User: The target is a bacterial SinR family protein.

Target sequence: MANYLVTYDLNKTGQNYDGLIGAIKKFTWYGVLKSAWLIKSTSSAAEISKYLLPHIDKNDRLLVCEINSNRDGWLDQAAWDFLKK

Starting minibinder: SMLSEAELEALMDRAYAAFHNVDAGSPEAQRLFREFEAAFEAFAAKTKGKSEDYEGYRSMFRIMRREILQ

Modelled complex:
């Protein structure tokens, strides 16, 4: 089970928030920033992105990146608790 | 409340998604924020803050609030 950052930039004229958010919520999830989520999965970043890509348009951007112990920032404690579980 | 935990979660999910389809300064954003807030308060009361998803929904609420205040 690994932690991932999922972040995106959706084109406002083609916004697909419903589908993408619904797909992200199929994972153990935590909304951390406006366009960023923490998730837990046993899948690879490539497999996660393949699962999410049907929910965005060609002009949108998506990044999935594993989060390891070398992490820091300014977030609510619940975000850090999510990452430690 | 007559709404189930699942129904309250569905209300929050729909309001959150719709909120990000409109301008944060619009009357529509304000209405959606208040709809989410009411559902979140009912969800928190019904679950006594013990749902595994409580902190996730609390964070979504805080994200919306930050957007409204900017």
């Amino acid at each position: 089970m690994a932690n991932y950052l999922v972040t995106y930039d959706l084109n406002k004229t083609g916004q697909n928030y419903d589908g993408l958010i619904g797909a992200i919520k199929k994972f153990t999830w935590y909304g951390v920033l406006k366009s960023a989520w923490l998730i837990k999965s046993t899948s690879s970043a490539a497999e996660i992105s393949k699962y999410l890509l049907p929910h965005i348009d060609k002009n949108d951007r998506l990044l999935v990146c594993e989060i390891n112990s070398n992490r820091d920032g300014w977030l609510d404690q619940a975000a850090w608790d999510f990452l430690k579980k | 409340s007559m709404l189930s935990e699942a129904e309250l979660e569905a209300l929050m999910d729909r309001a959150y998604a719709a909120f990000h389809n409109v301008d944060a300064g619009s009357p529509e954003a304000q209405r959606l924020f208040r709809e989410f807030e009411a559902a979140f308060e009912a969800f928190a009361a019904k679950t006594k803050g013990k749902s595994e998803d409580y902190e996730g929904y609390r964070s979504m609420f805080r994200i919306m609030r930050r957007e409204i205040l900017q």

All structures and outcomes here are computed predictions, judged at the interface, rather than measurements.

What happens with the binder mutations A17R, N21Q and Y57F?

Model: In binder helix 1, A17 rests against target Y17 and D18, and N21 against target Y17. In helix 3, Y57 lies on target W29 and hydrogen-bonds to K25. The variant ranks far worse, so the starting design remains the incumbent. R17 touches only target D18, Q21 merely grazes it, and F57 keeps W29 without the hydrogen bond. Other contacts shift too, with binder Y16 leaving target I21. Lost packing on target Y17 and the missing hydroxyl may both contribute.

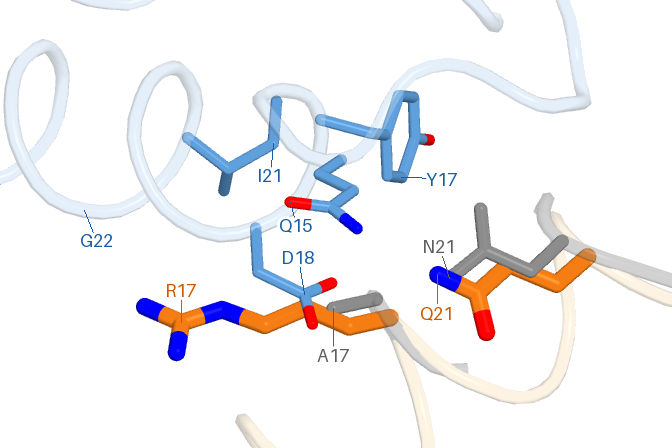
Binder mutations A17R and N21Q, old side chains gray and new ones orange, with target Q15, Y17, D18, I21 and G22 in blue. Throughout, dashed lines are the polar contacts of just the one model drawn; the description keeps to bonds found in a majority of the models.

User: How about Y16N, Y57L and E67I?

Model: Binder Y16 sits against target I21 and W37, Y57 meets W29 and K25, and E67 forms a salt bridge with K34. This combination comes out far behind in the prediction. It has no reliable placement on the target, perhaps because two aromatic rings and a charge pair disappear together.

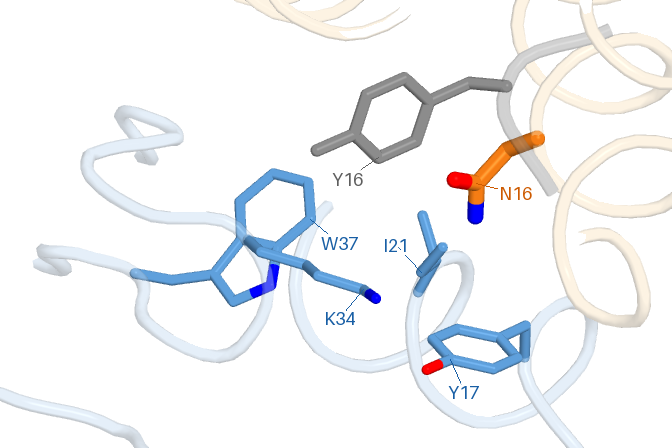
Y16N superimposed on the incumbent's pose, with target Y17, I21, K34 and W37.

User: What does D53N do?

Model: D53, in a binder loop, leans on target W29. The mutation ranks better and joins the incumbent. N53 touches the same tryptophan, so the contacts do not explain the gain, though a neutral amide may sit more comfortably by the ring than a carboxylate.

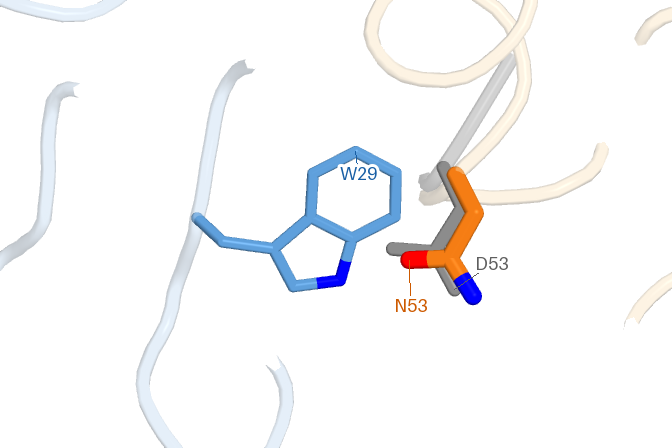
D53N beside target W29.

User: And A10R?

Model: A10, in helix 1, has no lasting contact with the target. The ranking is essentially unchanged, and alanine stays. Arginine finds no steady partner either, which probably explains the indifference.

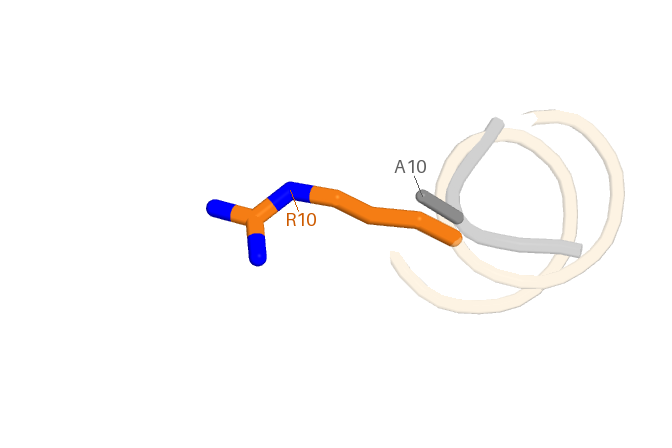
A10R, with no target residue near enough to draw.

User: What about N21L, Y57F and R62D together?

Model: Binder N21 touches target Y17, Y57 engages W29 and K25, and R62 in helix 3 pairs with target D76. The variant underperforms badly in silico. L21 and F57 retain their packing partners, but the hydrogen bond to K25 goes, binder E55 leaves target A78, and D62 puts a negative charge near D76. Turning attraction into repulsion is a plausible cost, although it is not tested alone.

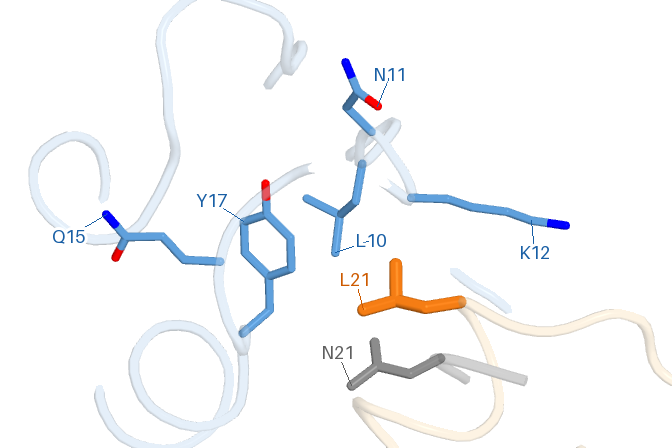
N21L among target L10, N11, K12, Q15 and Y17.

User: How do R14K, A17Y and G56E fare?

Model: Binder R14 brushes target D18, A17 lies against Y17 and D18, and G56 in helix 3 skims target W29 and Y30. The set ranks far lower, and its docking is uncertain. Large side chains replacing alanine and glycine may crowd places where the helices approach the target closely.

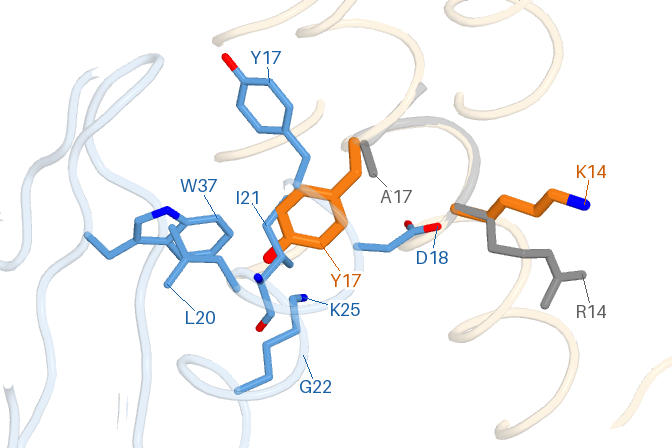
A17Y and R14K overlaid on the incumbent's pose, with target residues including Y17, D18 and I21.

User: And Y57F with I63M and E67D?

Model: All lie in helix 3, where Y57 meets target K25 and W29, I63 covers V32, L33 and K34, and E67 touches K34. The combination is computed to be strongly unfavorable. No dependable complex emerges, so the lost hydroxyl, reshaped hydrophobic side chain and shorter acid all remain possible causes.

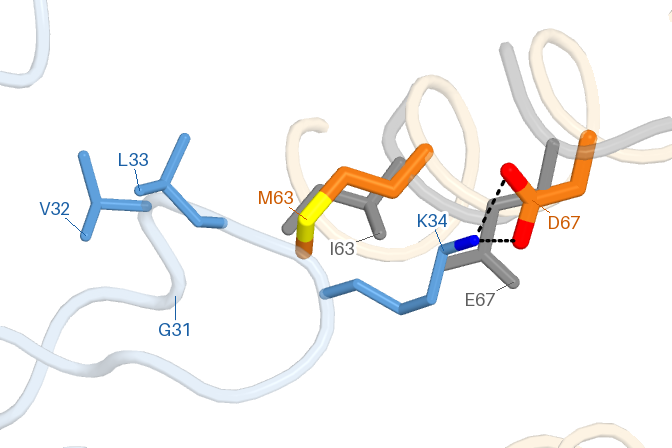
I63M and E67D with target G31, V32, L33 and K34.

User: What does Y16L do alone?

Model: The ring of binder Y16 lies against target I21 and W37. With leucine, the design ranks far worse. L16 still reaches W37 but not I21, and binder M60 loses target K25. Hydrophobicity alone seems insufficient here, as spanning this patch probably takes the larger ring.

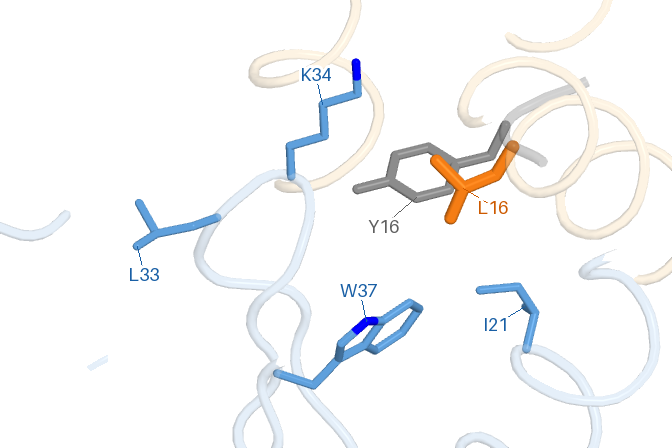
Y16L with target I21, L33, K34 and W37.

User: What about E55D?

Model: Binder E55, in helix 3, rests on target A78. The variant comes out about level, so glutamate is retained. D55 keeps that contact and the same charge, suggesting that the extra length matters little.

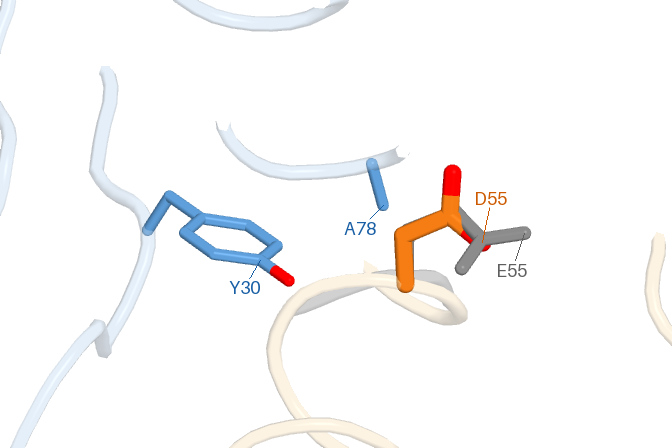
E55D near target Y30 and A78.

User: What comes of A17M, E55V and I63F?

Model: Binder A17 adjoins target Y17 and D18, E55 meets A78, and I63 lies along V32 to K34. The variant falls far behind in the prediction, without a trustworthy binding arrangement. Extra bulk at binder position 17 or 63 could keep the helices from seating, but the effects cannot be separated.

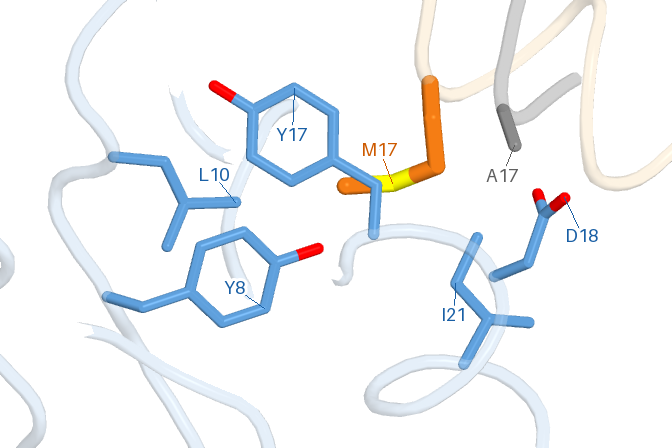
A17M with target Y8, L10, Y17, D18 and I21.

User: How about E52Y, M60I and F61L?

Model: M60, in helix 3, contacts target K25, W29 and W37, while neighboring F61 and loop residue E52 have no stable target partners. This variant outperforms the incumbent in silico, and all three mutations carry forward. I60 keeps both tryptophans but leaves K25, binder D13 gains target I21, and Y52 and L61 remain unengaged. A branched, less flexible side chain may fit the tryptophans better, though this variant alone cannot assign the credit.

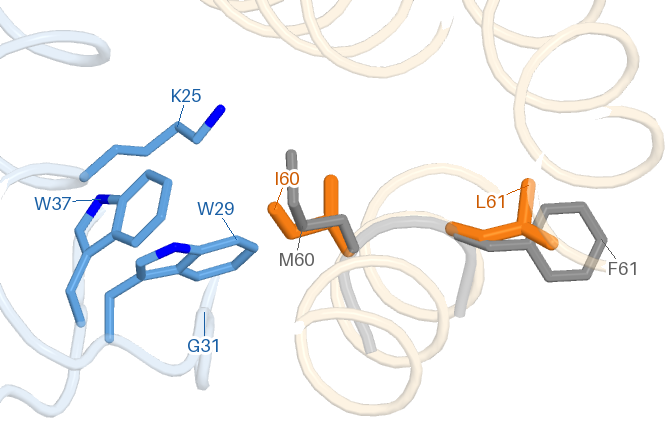
M60I and F61L with target K25, W29, G31 and W37.

User: What happens with E67F?

Model: Binder E67 lies against target K34. The ranking hardly moves, and the mutation is not kept. F67 also touches K34, while binder N21 loses target Y17. Lysine's hydrocarbon stem can accommodate a ring, so a negative charge may be dispensable here.

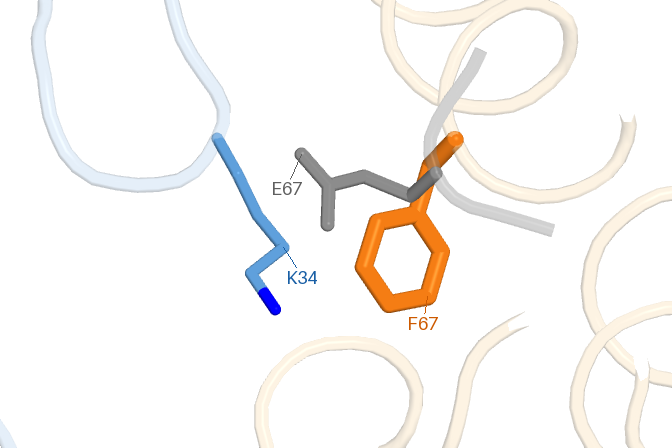
E67F beside target K34.

User: And A17E by itself?

Model: Binder A17 sets its methyl group against target Y17 and D18. Glutamate ranks far lower. It touches target D18 and I21 but no longer Y17, bringing its negative charge close to that of D18, and binder D13 loses I21. Repulsion probably contributes, and size may too, since every larger residue tried here belongs to a much poorer variant.

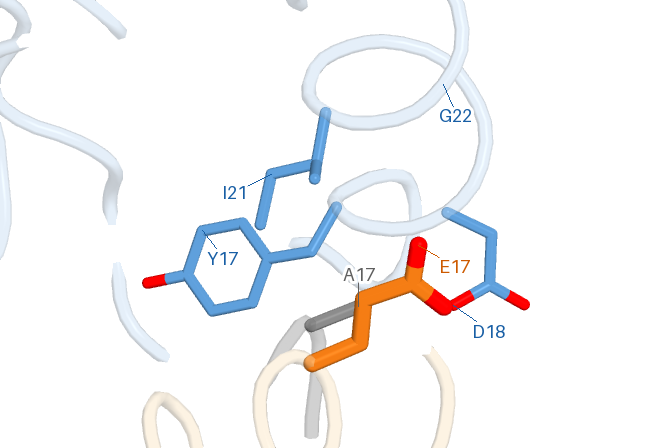
A17E with target Y17, D18, I21 and G22.

User: What about N21Y, N53D and E67Y?

Model: These binder positions touch target Y17, W29 and K34, respectively. Together the mutations are computed to be highly unfavorable. Yet those contacts persist, Y21 adds target K12, D53 hydrogen-bonds to W29, and binder Y52 reaches target T28. The contacts do not account for the drop, and added contact is evidently no guarantee of a better design.

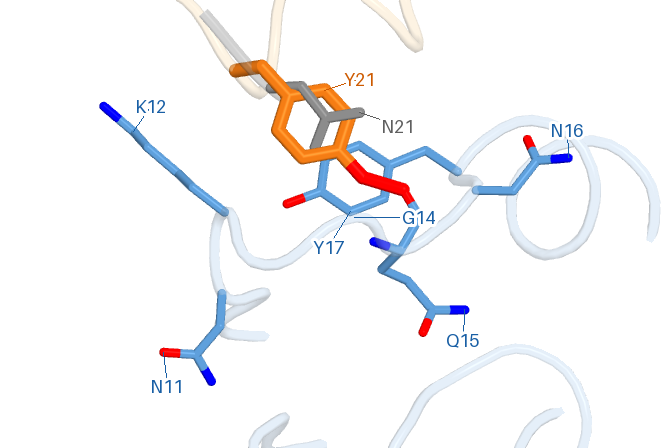
N21Y with target residues including K12, Q15 and Y17.

User: How do the reversions Y52E, N53D and L61F compare?

Model: Of these binder residues, only N53 steadily touches the target, at W29. The variant ranks about the same, leaving the incumbent in place. D53 still meets W29, and E52 and F61 have no steady partners. This sequence differs from the start only by M60I, so that mutation appears sufficient for the progress so far. The earlier benefit of N53 is not evident in this setting.

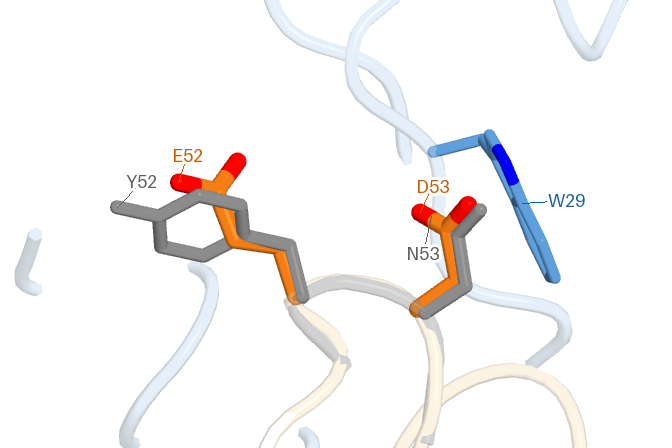
N53D and Y52E near target W29.

User: What about A17E, Y57Q and R62S?

Model: Binder A17 sits by target Y17 and D18, Y57 meets K25 and W29, and R62 makes a salt bridge to D76. The variant underperforms by a wide margin in silico and cannot be placed with confidence. A17E is already very costly alone, and removing the ring and salt bridge may compound that.

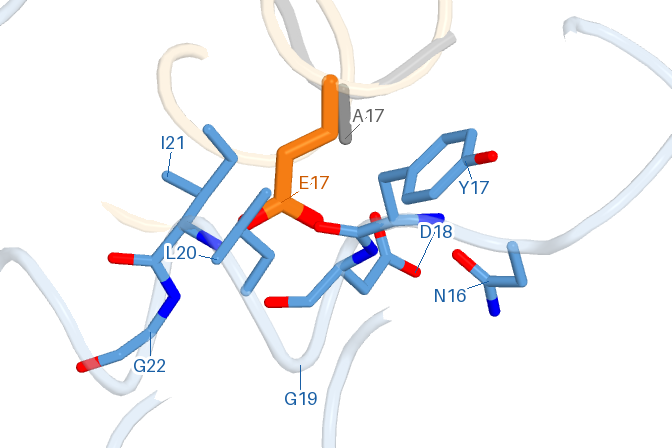
A17E laid over the incumbent's pose, with target N16 through G22.

User: And Y57V?

Model: Binder Y57 rests on target W29 while hydrogen-bonding to K25. Valine ranks far worse, leaving the binder's position unresolved. It is probably too short to replace the ring and has no hydroxyl. Every variant containing Y57F also trails badly, hinting that the hydroxyl matters, although each carries other mutations.

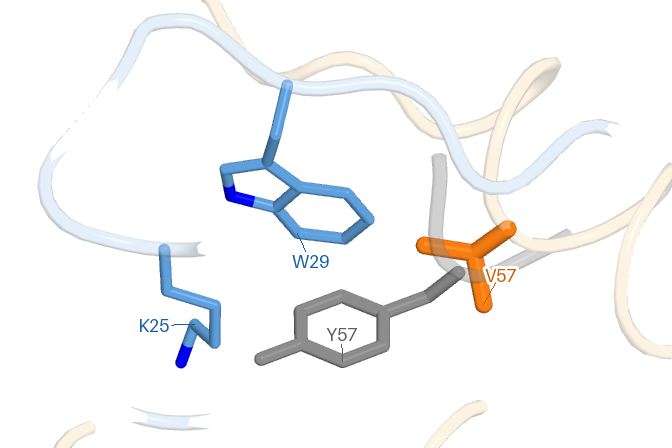
Y57V superimposed on the incumbent's pose, with target K25 and W29.

User: What does F33Y do?

Model: F33, in binder helix 2, makes no persistent target contact. The mutation comes out ahead in the prediction and is kept. Y33 has no steady target partner either, and binder N21 loses its packing against target Y17. The contacts offer no explanation, though an indirect effect on the binder's fold is possible.

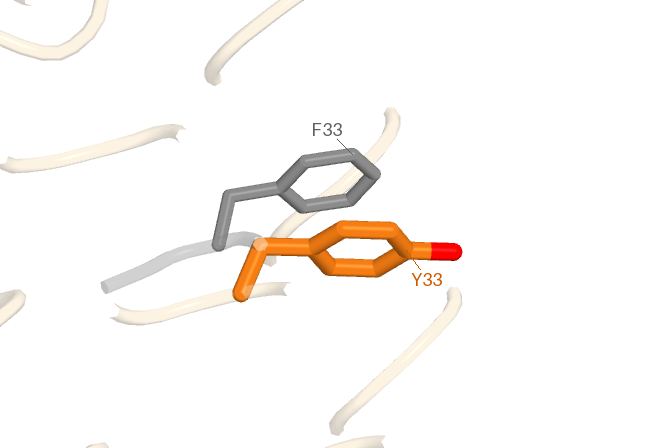
F33Y, with no target residue close enough to show.

User: Which design is best overall?

Model: The incumbent carrying F33Y, E52Y, D53N, M60I and F61L, which ranks far higher than the start and has a confidently predicted interface.

Final sequence: SMLSEAELEALMDRAYAAFHNVDAGSPEAQRLYREFEAAFEAFAAKTKGKSYNYEGYRSILRIMRREILQ

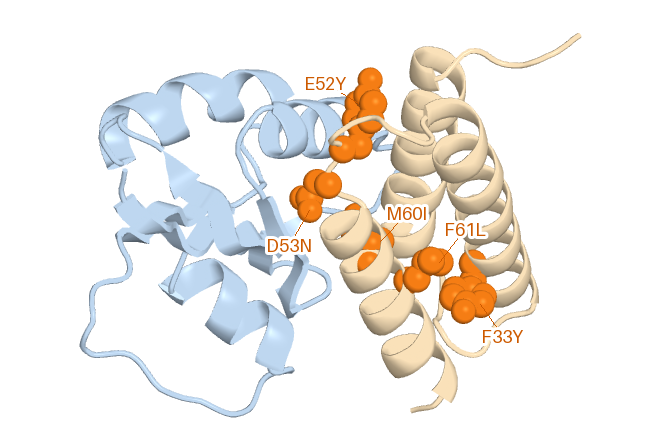
The final complex, with the target pale blue, the binder pale orange and side chains that differ from the start as orange spheres.

User: What does this target want from a binder?

Model: The predictions favor two helices covering target I21, W29 and W37 with well-fitted side chains. The clearest preferences are tyrosine at binder position 16, spanning I21 and W37, tyrosine at 57, joining W29 to K25, and isoleucine at 60, against both tryptophans. At 17 they favor a small, uncharged alanine beside target Y17 and D18.

Around that core, the final model has salt bridges from binder D13, R62 and E67 to target K25, D76 and K34, respectively. Binder H20 hydrogen-bonds to target Y8 and the K34 backbone, binder S59 to the G31 backbone, and binder I63 lies along target G31 to K34. Of these binder positions only 67 is tested alone, and it tolerates phenylalanine, much as 55 tolerates aspartate.

The predictions argue against shrinking the tyrosines at 16 and 57, or putting an acid at 17 next to target D18. Less certainly, because the evidence comes from combined mutations, they also disfavor bulk at 17, 56 or 63, losing the hydroxyl at 57, and an acid at 62 facing target D76.